# Side-chain swaps in a minibinder against ParE

The target was the plasmid stabilization system protein ParE, from Bacteroidota: MEVKVLWSDTALGQLEDIYSYYKEKASPTVARKIVKKLIEVSLILESNPMVGVLEPLLKGRVYGKEYRFLVEKNYKIIYCFNANIVEVMAVFDARQNPEKLKALTD

The starting binder had 70 residues: RRRRRFLDLRPEREIFREFYIALKKKRGKSASDDEVEAVVDAFFSDGADNEAVADYEGEYLRYLRRLARA

Backbone model:
């Protein structure tokens, strides 16, 4: 059974922000390497959509949905899985204020 | 709740190709088929860390975000 991995416009925007930050802080080469790795890690979900750790801060916040995350270095990749579709909802620095996660359940 | 669209990145070479052709047109330029394929190959190779290819990543992500909203 094939699992589709889809990226929200929000998550893509966060990748763009990560690219811009590291482009200015280091170089376009470094920035691209980070972004590519984040995308590559998320593609593991095609084969293992349940591999992510349940996100405790989002537990029970959206009826009928369980949010999970993968970690790559300092980044959390937040996703949900339902009906053979993985939706990547956000990519953000795990060191940031956890209250920012609550905006994802809109 | 959610009216935003989602994007499947699987046809990545096709998406990037369209992005690159559109970018060249926007800048008043054209690209031969050979140039386009060379850039696509470089962008998706494991060892293509040169500055010129890396610079496309930001504009490409913006393009992807635009497609996800459409």
């Amino acid at each position: 059974m094939e699992v589709k991995v889809l990226w929200s416009d929000t998550a893509l925007g966060q990748l763009e922000d990560i690219y811009s930050y590291y482009k200015e802080k280091a170089s376009p080469t470094v920035a691209r390497k980070i972004v590519k790795k984040l995308i590559e890690v998320s593609l593991i979900l095609e084969s293992n959509p349940m591999v992510g750790v349940l996100e405790p801060l989002l537990k029970g916040r959206v009826y009928g949905k369980e949010y999970r995350f993968l970690v790559e270095k300092n980044y959390k990749i937040i996703y949900c899985f339902n009906a053979n579709i993985v939706e990547v909802m956000a990519v953000f620095d795990a060191r940031q204020n956890p209250e920012k996660l609550k905006a994802l359940t809109d | 709740r959610r009216r935003r669209r989602f994007l499947d990145l699987r046809p990545e070479r096709e998406i990037f190709r369209e992005f690159y052709i559109a970018l060249k047109k926007k800048r008043g330029k054209s690209a031969s088929d050979d140039e386009v394929e060379a850039v696509v190959d470089a962008f998706f190779s494991d060892g293509a860390d040169n500055e010129a290819v890396a610079d496309y990543e930001g504009e490409y992500l913006r393009y992807l975000r635009r497609l996800a909203r459409a």

The site on ParE combined a strand region, including K4 to S8, E87 and M89, with a helical surface that included L12, E16, Y19, P28, R32 and V35. The binder laid its N-terminal loop along the strands and its third helix across the helices. No binding was measured; all structures and outcomes came from computational prediction. Each step applied one or two swaps to the running best, initially the starting binder.

## Step 1: R4K and A54G

Binder R4, in the N-terminal loop, only grazed target T10 and M89. Binder A54, in the third helix, rested against target P28 and R32 and made a backbone hydrogen bond to Y19. The variant's predicted interaction lost much strength against the running best.

K4 found no steady partner. G54 kept only the hydrogen bond, and binder D55 left target P28. Lost packing probably contributed, although this step could not separate the swaps.

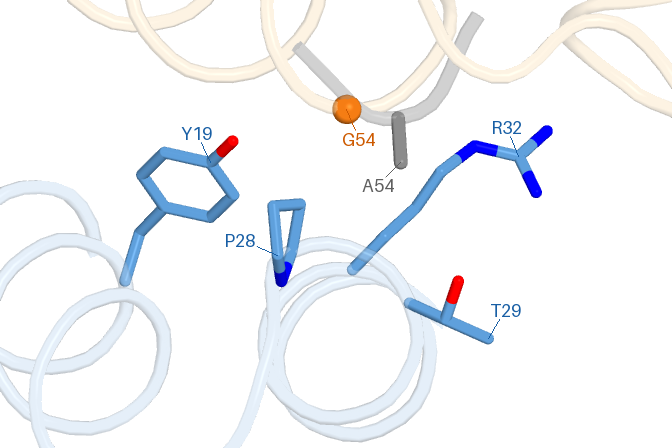
A54G, with the old side chain gray, the new residue orange, and target Y19, P28, T29 and R32 blue. In every panel, a dashed line is a polar contact in that particular model; only those that persist from model to model count as bonds in the text.

## Step 2: L9V and A54G

Binder L9, a loop residue lying against target W7, was shortened, and A54 again lost the methyl group facing target P28 and R32. With both swaps present, the binder's hold was predicted to loosen.

V9 still reached target W7, whereas G54 had no steady contact and binder F43 stopped leaning on target R32. The losses pointed toward glycine without isolating it.

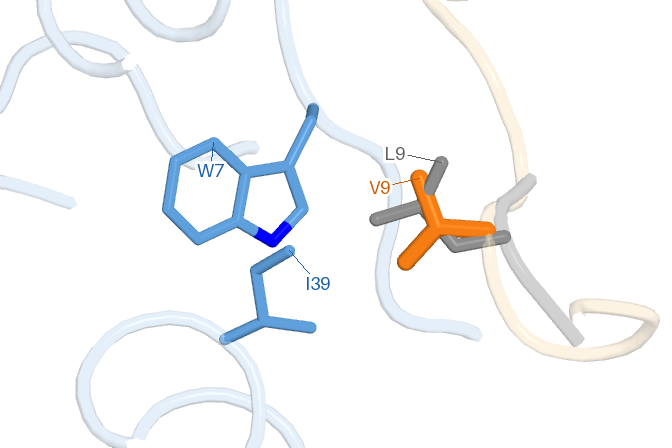
L9V beside target W7 and I39.

## Step 3: A54G

Binder A54, seated against target P28 and R32, became glycine with no accompanying swap. Set against the running best, the variant was a weaker binder in the model.

The backbone bond to target Y19 survived, but the packing disappeared. Alanine's methyl group probably filled a small space, and glycine may also have made the helix less stable. The larger loss in step 1 suggested an added cost from R4K.

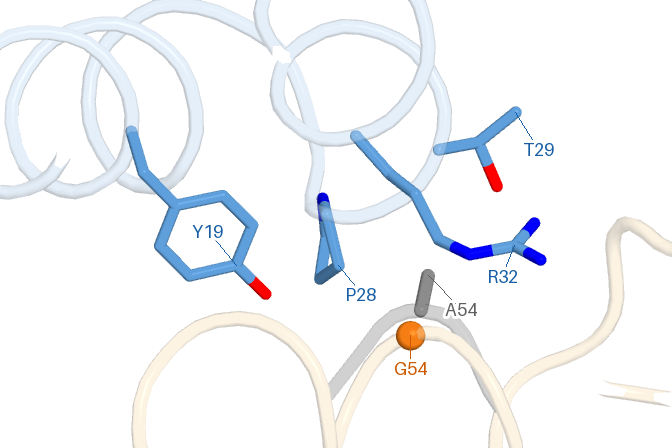
A54G among target Y19, P28, T29 and R32.

## Step 4: F6S

Binder F6, in the N-terminal loop, nestled among target L6, W7, S8, E87 and M89. In silico, the swap to serine lowered affinity sharply.

S6 only skimmed the strand region. A small hydroxyl side chain apparently could not replace the broad nonpolar surface that the ring had buried.

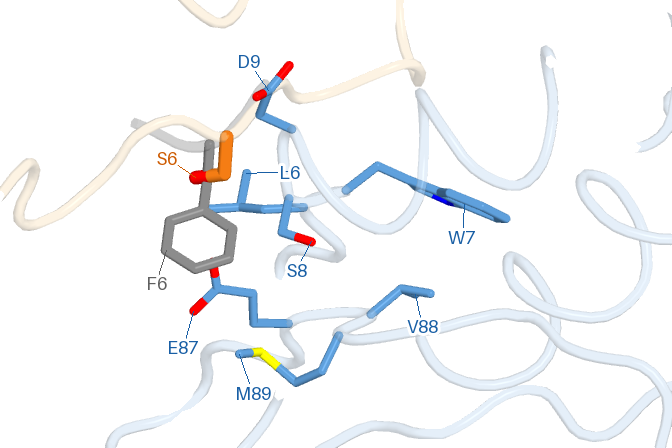
F6S against target L6, W7, S8, E87 and M89.

## Step 5: R1E and F43K

Binder R1 lay near the like charge of target K65. Binder F43, in the second helix, leaned on target R32 and hydrogen-bonded to it through the backbone. The variant's modelled interaction lost strength against the running best.

E1 made no lasting contact, while K43 kept the backbone bond but put a positive charge beside target R32. Salt bridges to target K4 and R32 vanished, although one formed to E2. Repulsion at K43 was a plausible but unisolated cause.

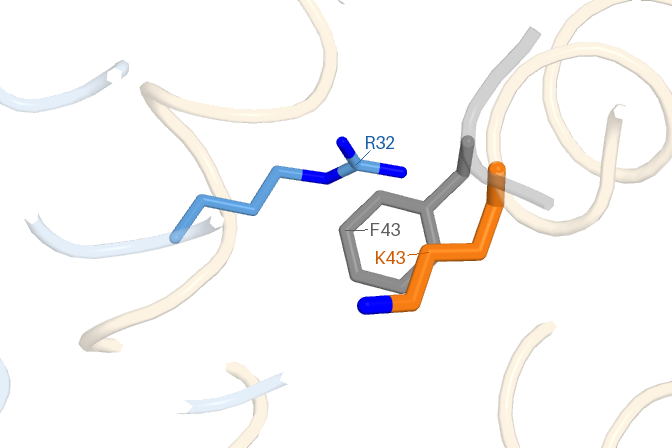
F43K next to target R32.

## Step 6: A42K and E57M

Binder A42, in the second helix, brushed target R32. Binder E57, in the third, lay against target Y19, R32 and V35 and formed a salt bridge with R32. With both swaps present, the hold was predicted to tighten, and this variant became the running best.

K42 remained peripheral. M57 kept glutamate's neighbors without the salt bridge, and binder S45 and D55 gained hydrogen bonds to target R32 and Y19, respectively. Flexible, nonpolar methionine may have suited the tyrosine and valine better than a carboxylate did, but neither swap was tested alone.

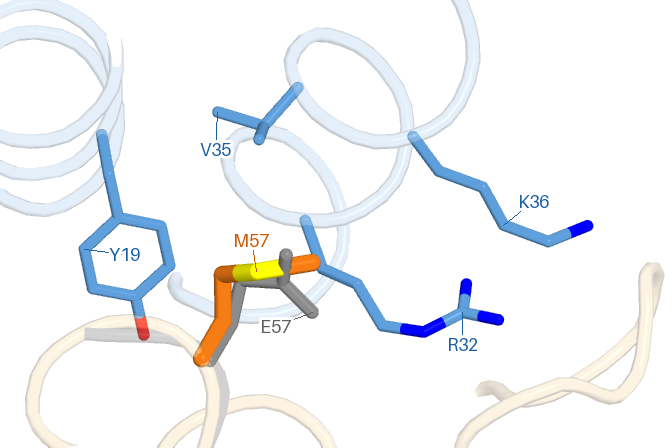
E57M among target Y19, R32, V35 and K36.

## Step 7: F6H and A54L

Binder F6 covered the target's strand patch, including M89, while A54 now fitted against target P28, T29 and R32. Set against the running best, the variant was predicted to be a far weaker binder.

H6 kept most of the ring's contacts but lost target M89, and L54 lost target P28. Binder L9 also parted from target I39. Histidine may have been too small and polar, and leucine too bulky, with their shares of the loss unresolved.

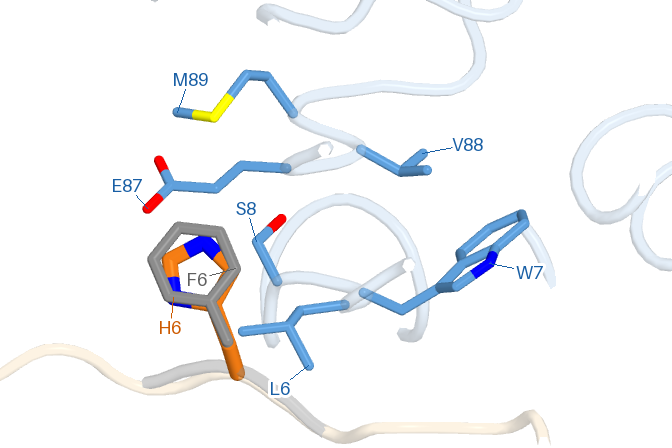
F6H beside target L6, W7, S8, E87 and M89.

## Step 8: R10S and E51Y

Binder R10, in the loop, formed a salt bridge with target E46, and binder E51, in the third helix, touched target P28. In silico, the swaps left affinity about the same, and neither was kept.

S10 hydrogen-bonded to target E46 and Y51 still met P28. These substitute contacts may have sufficed, even though binder D55 lost its hold on target Y19 and P28.

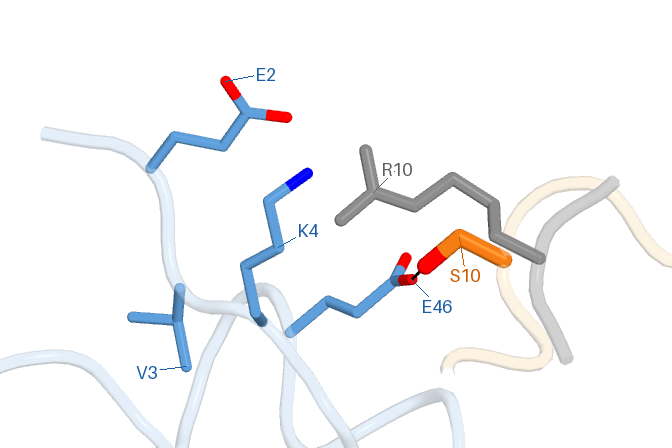
R10S near target E2, V3, K4 and E46.

## Step 9: A54L and D55N

Binder A54 sat against target P28, T29 and R32. Its neighbor D55 hydrogen-bonded to target Y19, formed a salt bridge with K23 and touched P28. The variant's computed interaction lost strength against the running best.

L54 retained alanine's contacts, but N55 made no steady ones. Either the missing charge or a shift of the helix to accommodate leucine could have been responsible.

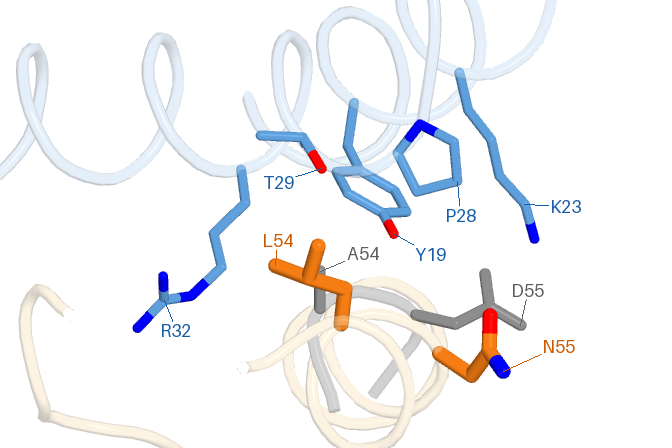
A54L and D55N facing target Y19, K23, P28, T29 and R32.

## Step 10: A54G

Binder A54, bonded to target Y19 and resting on P28, T29 and R32, became glycine in the design carrying K42 and M57. With this swap present, the hold was expected to loosen.

G54 had no steady contact, and binder D55 slipped off target P28. The methyl group seemed to matter in this background too.

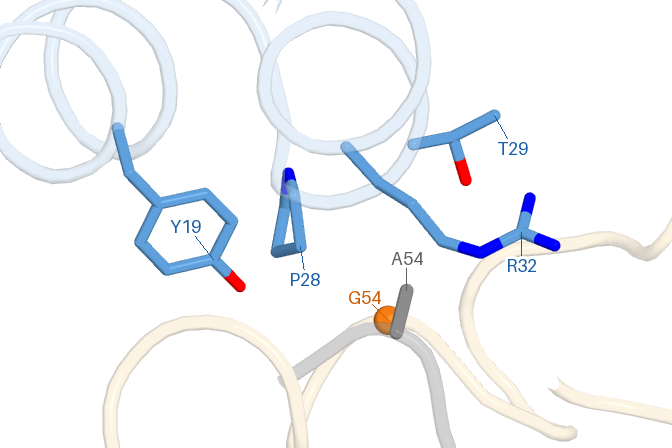
A54G with target Y19, P28, T29 and R32.

## Step 11: E12S and G47D

Neither binder E12, in the first helix, nor G47, in the loop before the third, touched the target consistently. Set against the running best, the variant was a roughly equivalent binder by prediction and was not kept.

S12 and D47 likewise found no partners, which probably explained the indifference.

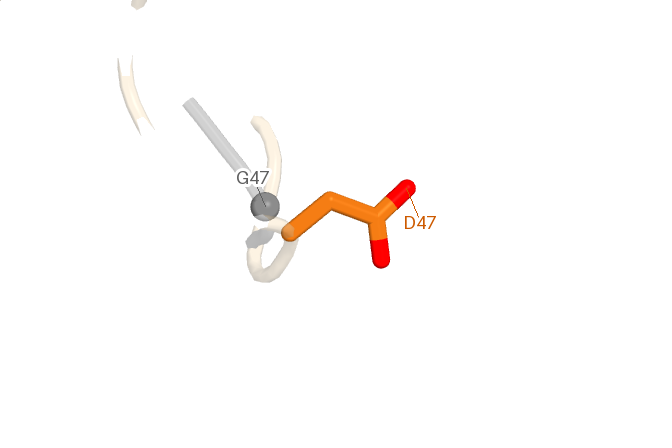
G47D, with no target residue close enough to be drawn.

## Step 12: S45Q

Binder S45, in the loop after the second helix, made a backbone hydrogen bond to target R32. In silico, glutamine did not appreciably alter affinity, so serine stayed.

Q45 lost the bond and only brushed target R32 and K36, suggesting that this bond contributed little.

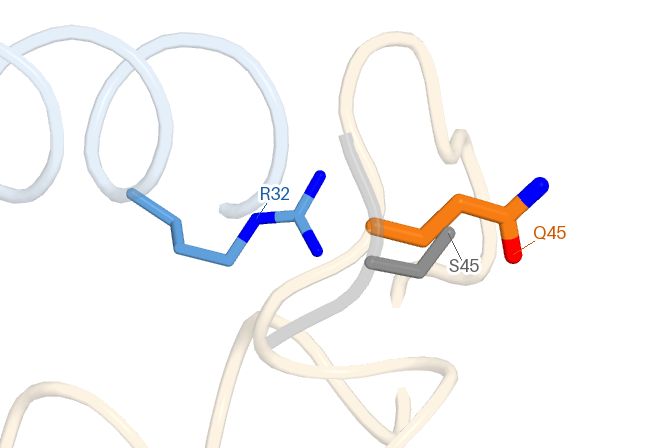
S45Q beside target R32.

## Step 13: D49Q and R69K

Binder loop residue D49 grazed target T29. Binder R69, near the end of the third helix, lay against target D9 in a salt bridge. With both swaps present, the predicted hold loosened.

Q49 had no steady partner, and K69 touched target D9 without the bridge. Lysine preserved the charge but may have lacked arginine's reach and hydrogen-bonding geometry. A cost from D49Q could not be excluded.

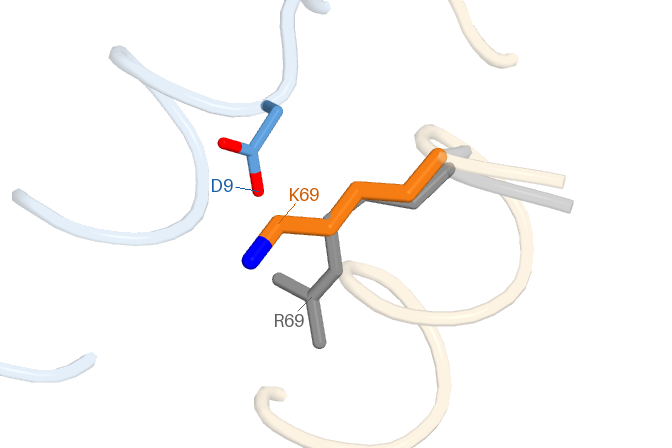
R69K next to target D9.

## Step 14: R5G

Binder R5, in the N-terminal loop, shared a backbone-to-backbone hydrogen bond with target D9. The glycine variant's predicted interaction gained strength over the running best, and the swap was carried forward.

G5 preserved that bond, which needed no side chain, and binder R3 gained a salt bridge with target E87. Glycine's flexibility, or reduced crowding of charges in this arginine-rich stretch, may have let the loop settle more favorably.

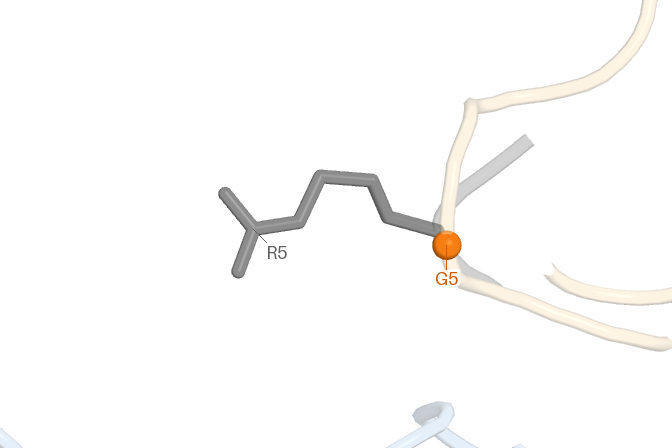
R5G, shown without target residues.

## Step 15: K29L and A54G

Binder K29 lay in a loop with no steady target contact, while A54 still met target Y19, P28, T29 and R32. Set against the running best, the variant was modelled as a weaker binder.

Neither new residue engaged the target. New backbone bonds from binder F43 and S45 to target K36 apparently failed to compensate, consistent with the cost of A54G alone.

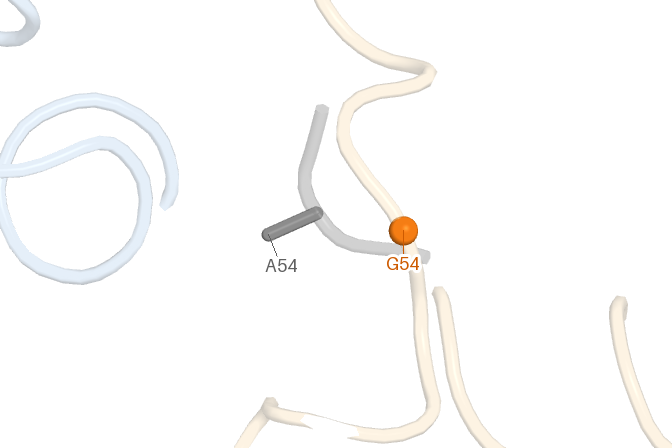
A54G, with the old binder laid onto the new pose and no target residue near enough to be drawn.

## Step 16: N50D and D55S

Binder loop residue N50 lightly touched target T29, while binder D55 engaged target Y19, K23 and P28. In silico, the swaps left affinity essentially unchanged, and the running best stood.

D50 remained marginal, and S55 gave up the hydrogen bond and salt bridge. Those bonds thus appeared dispensable, hinting that leucine had been the greater problem in step 9, although the accompanying swaps and backgrounds differed.

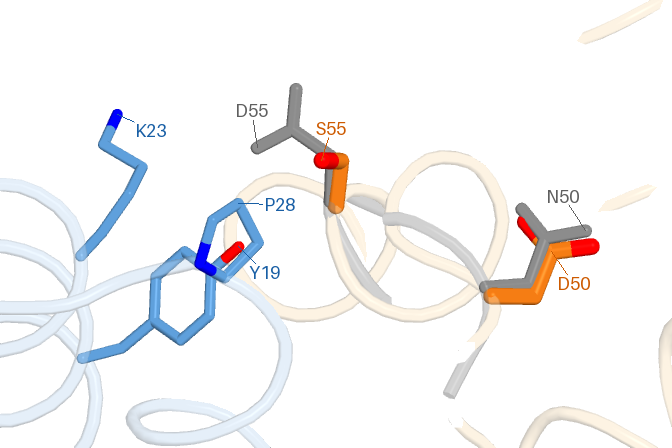
D55S and N50D near target Y19, K23 and P28.

## The final design

The best design overall carried R5G, A42K and E57M: RRRRGFLDLRPEREIFREFYIALKKKRGKSASDDEVEAVVDKFFSDGADNEAVADYMGEYLRYLRRLARA

It was predicted to bind far better than the starting design, and its interface was modelled with confidence.

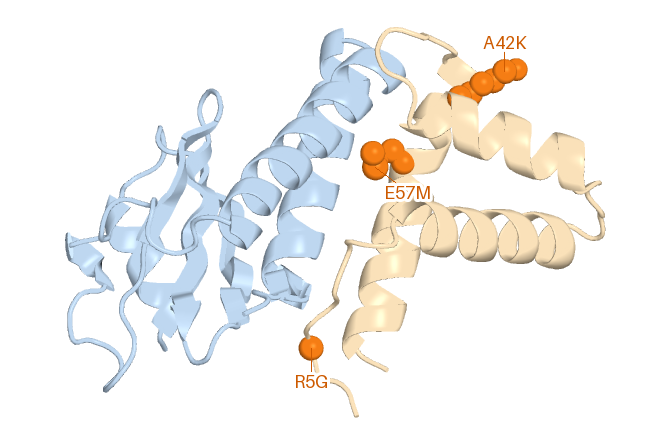
The final complex, with the target pale blue, the binder pale orange, and side chains that differ from the start as orange spheres.

## What ParE wants from a binder

Along the target's strands, the predictions favored a large nonpolar ring at binder position 6. Serine there was very costly, as was histidine in combination with A54L. Around the ring, binder G5 and L7 made backbone bonds to target D9 and W7, and glycine was preferred to arginine at position 5. Binder R3 and D8 supplied complementary charges for target E87 and K4.

On the target's helices, the predictions favored a small side chain at binder position 54. Glycine consistently fared worse than alanine, and so did both double swaps containing leucine. Methionine at 57, introduced together with K42, appeared to suit target Y19, R32 and V35. Binder L61 and L64 continued the nonpolar face, while R62, R65 and R69 met the acidic target residues E16 and D9, although of these binder positions only 69 was varied.

The predictions thus argued against stripping side chains from binder positions 6 and 54 and, less certainly, against lysine at 43, beside target R32, or in place of binder R69. The swaps tried at binder positions 10, 12, 45, 47, 50 and 51, and serine at 55, were tolerated without a predicted gain.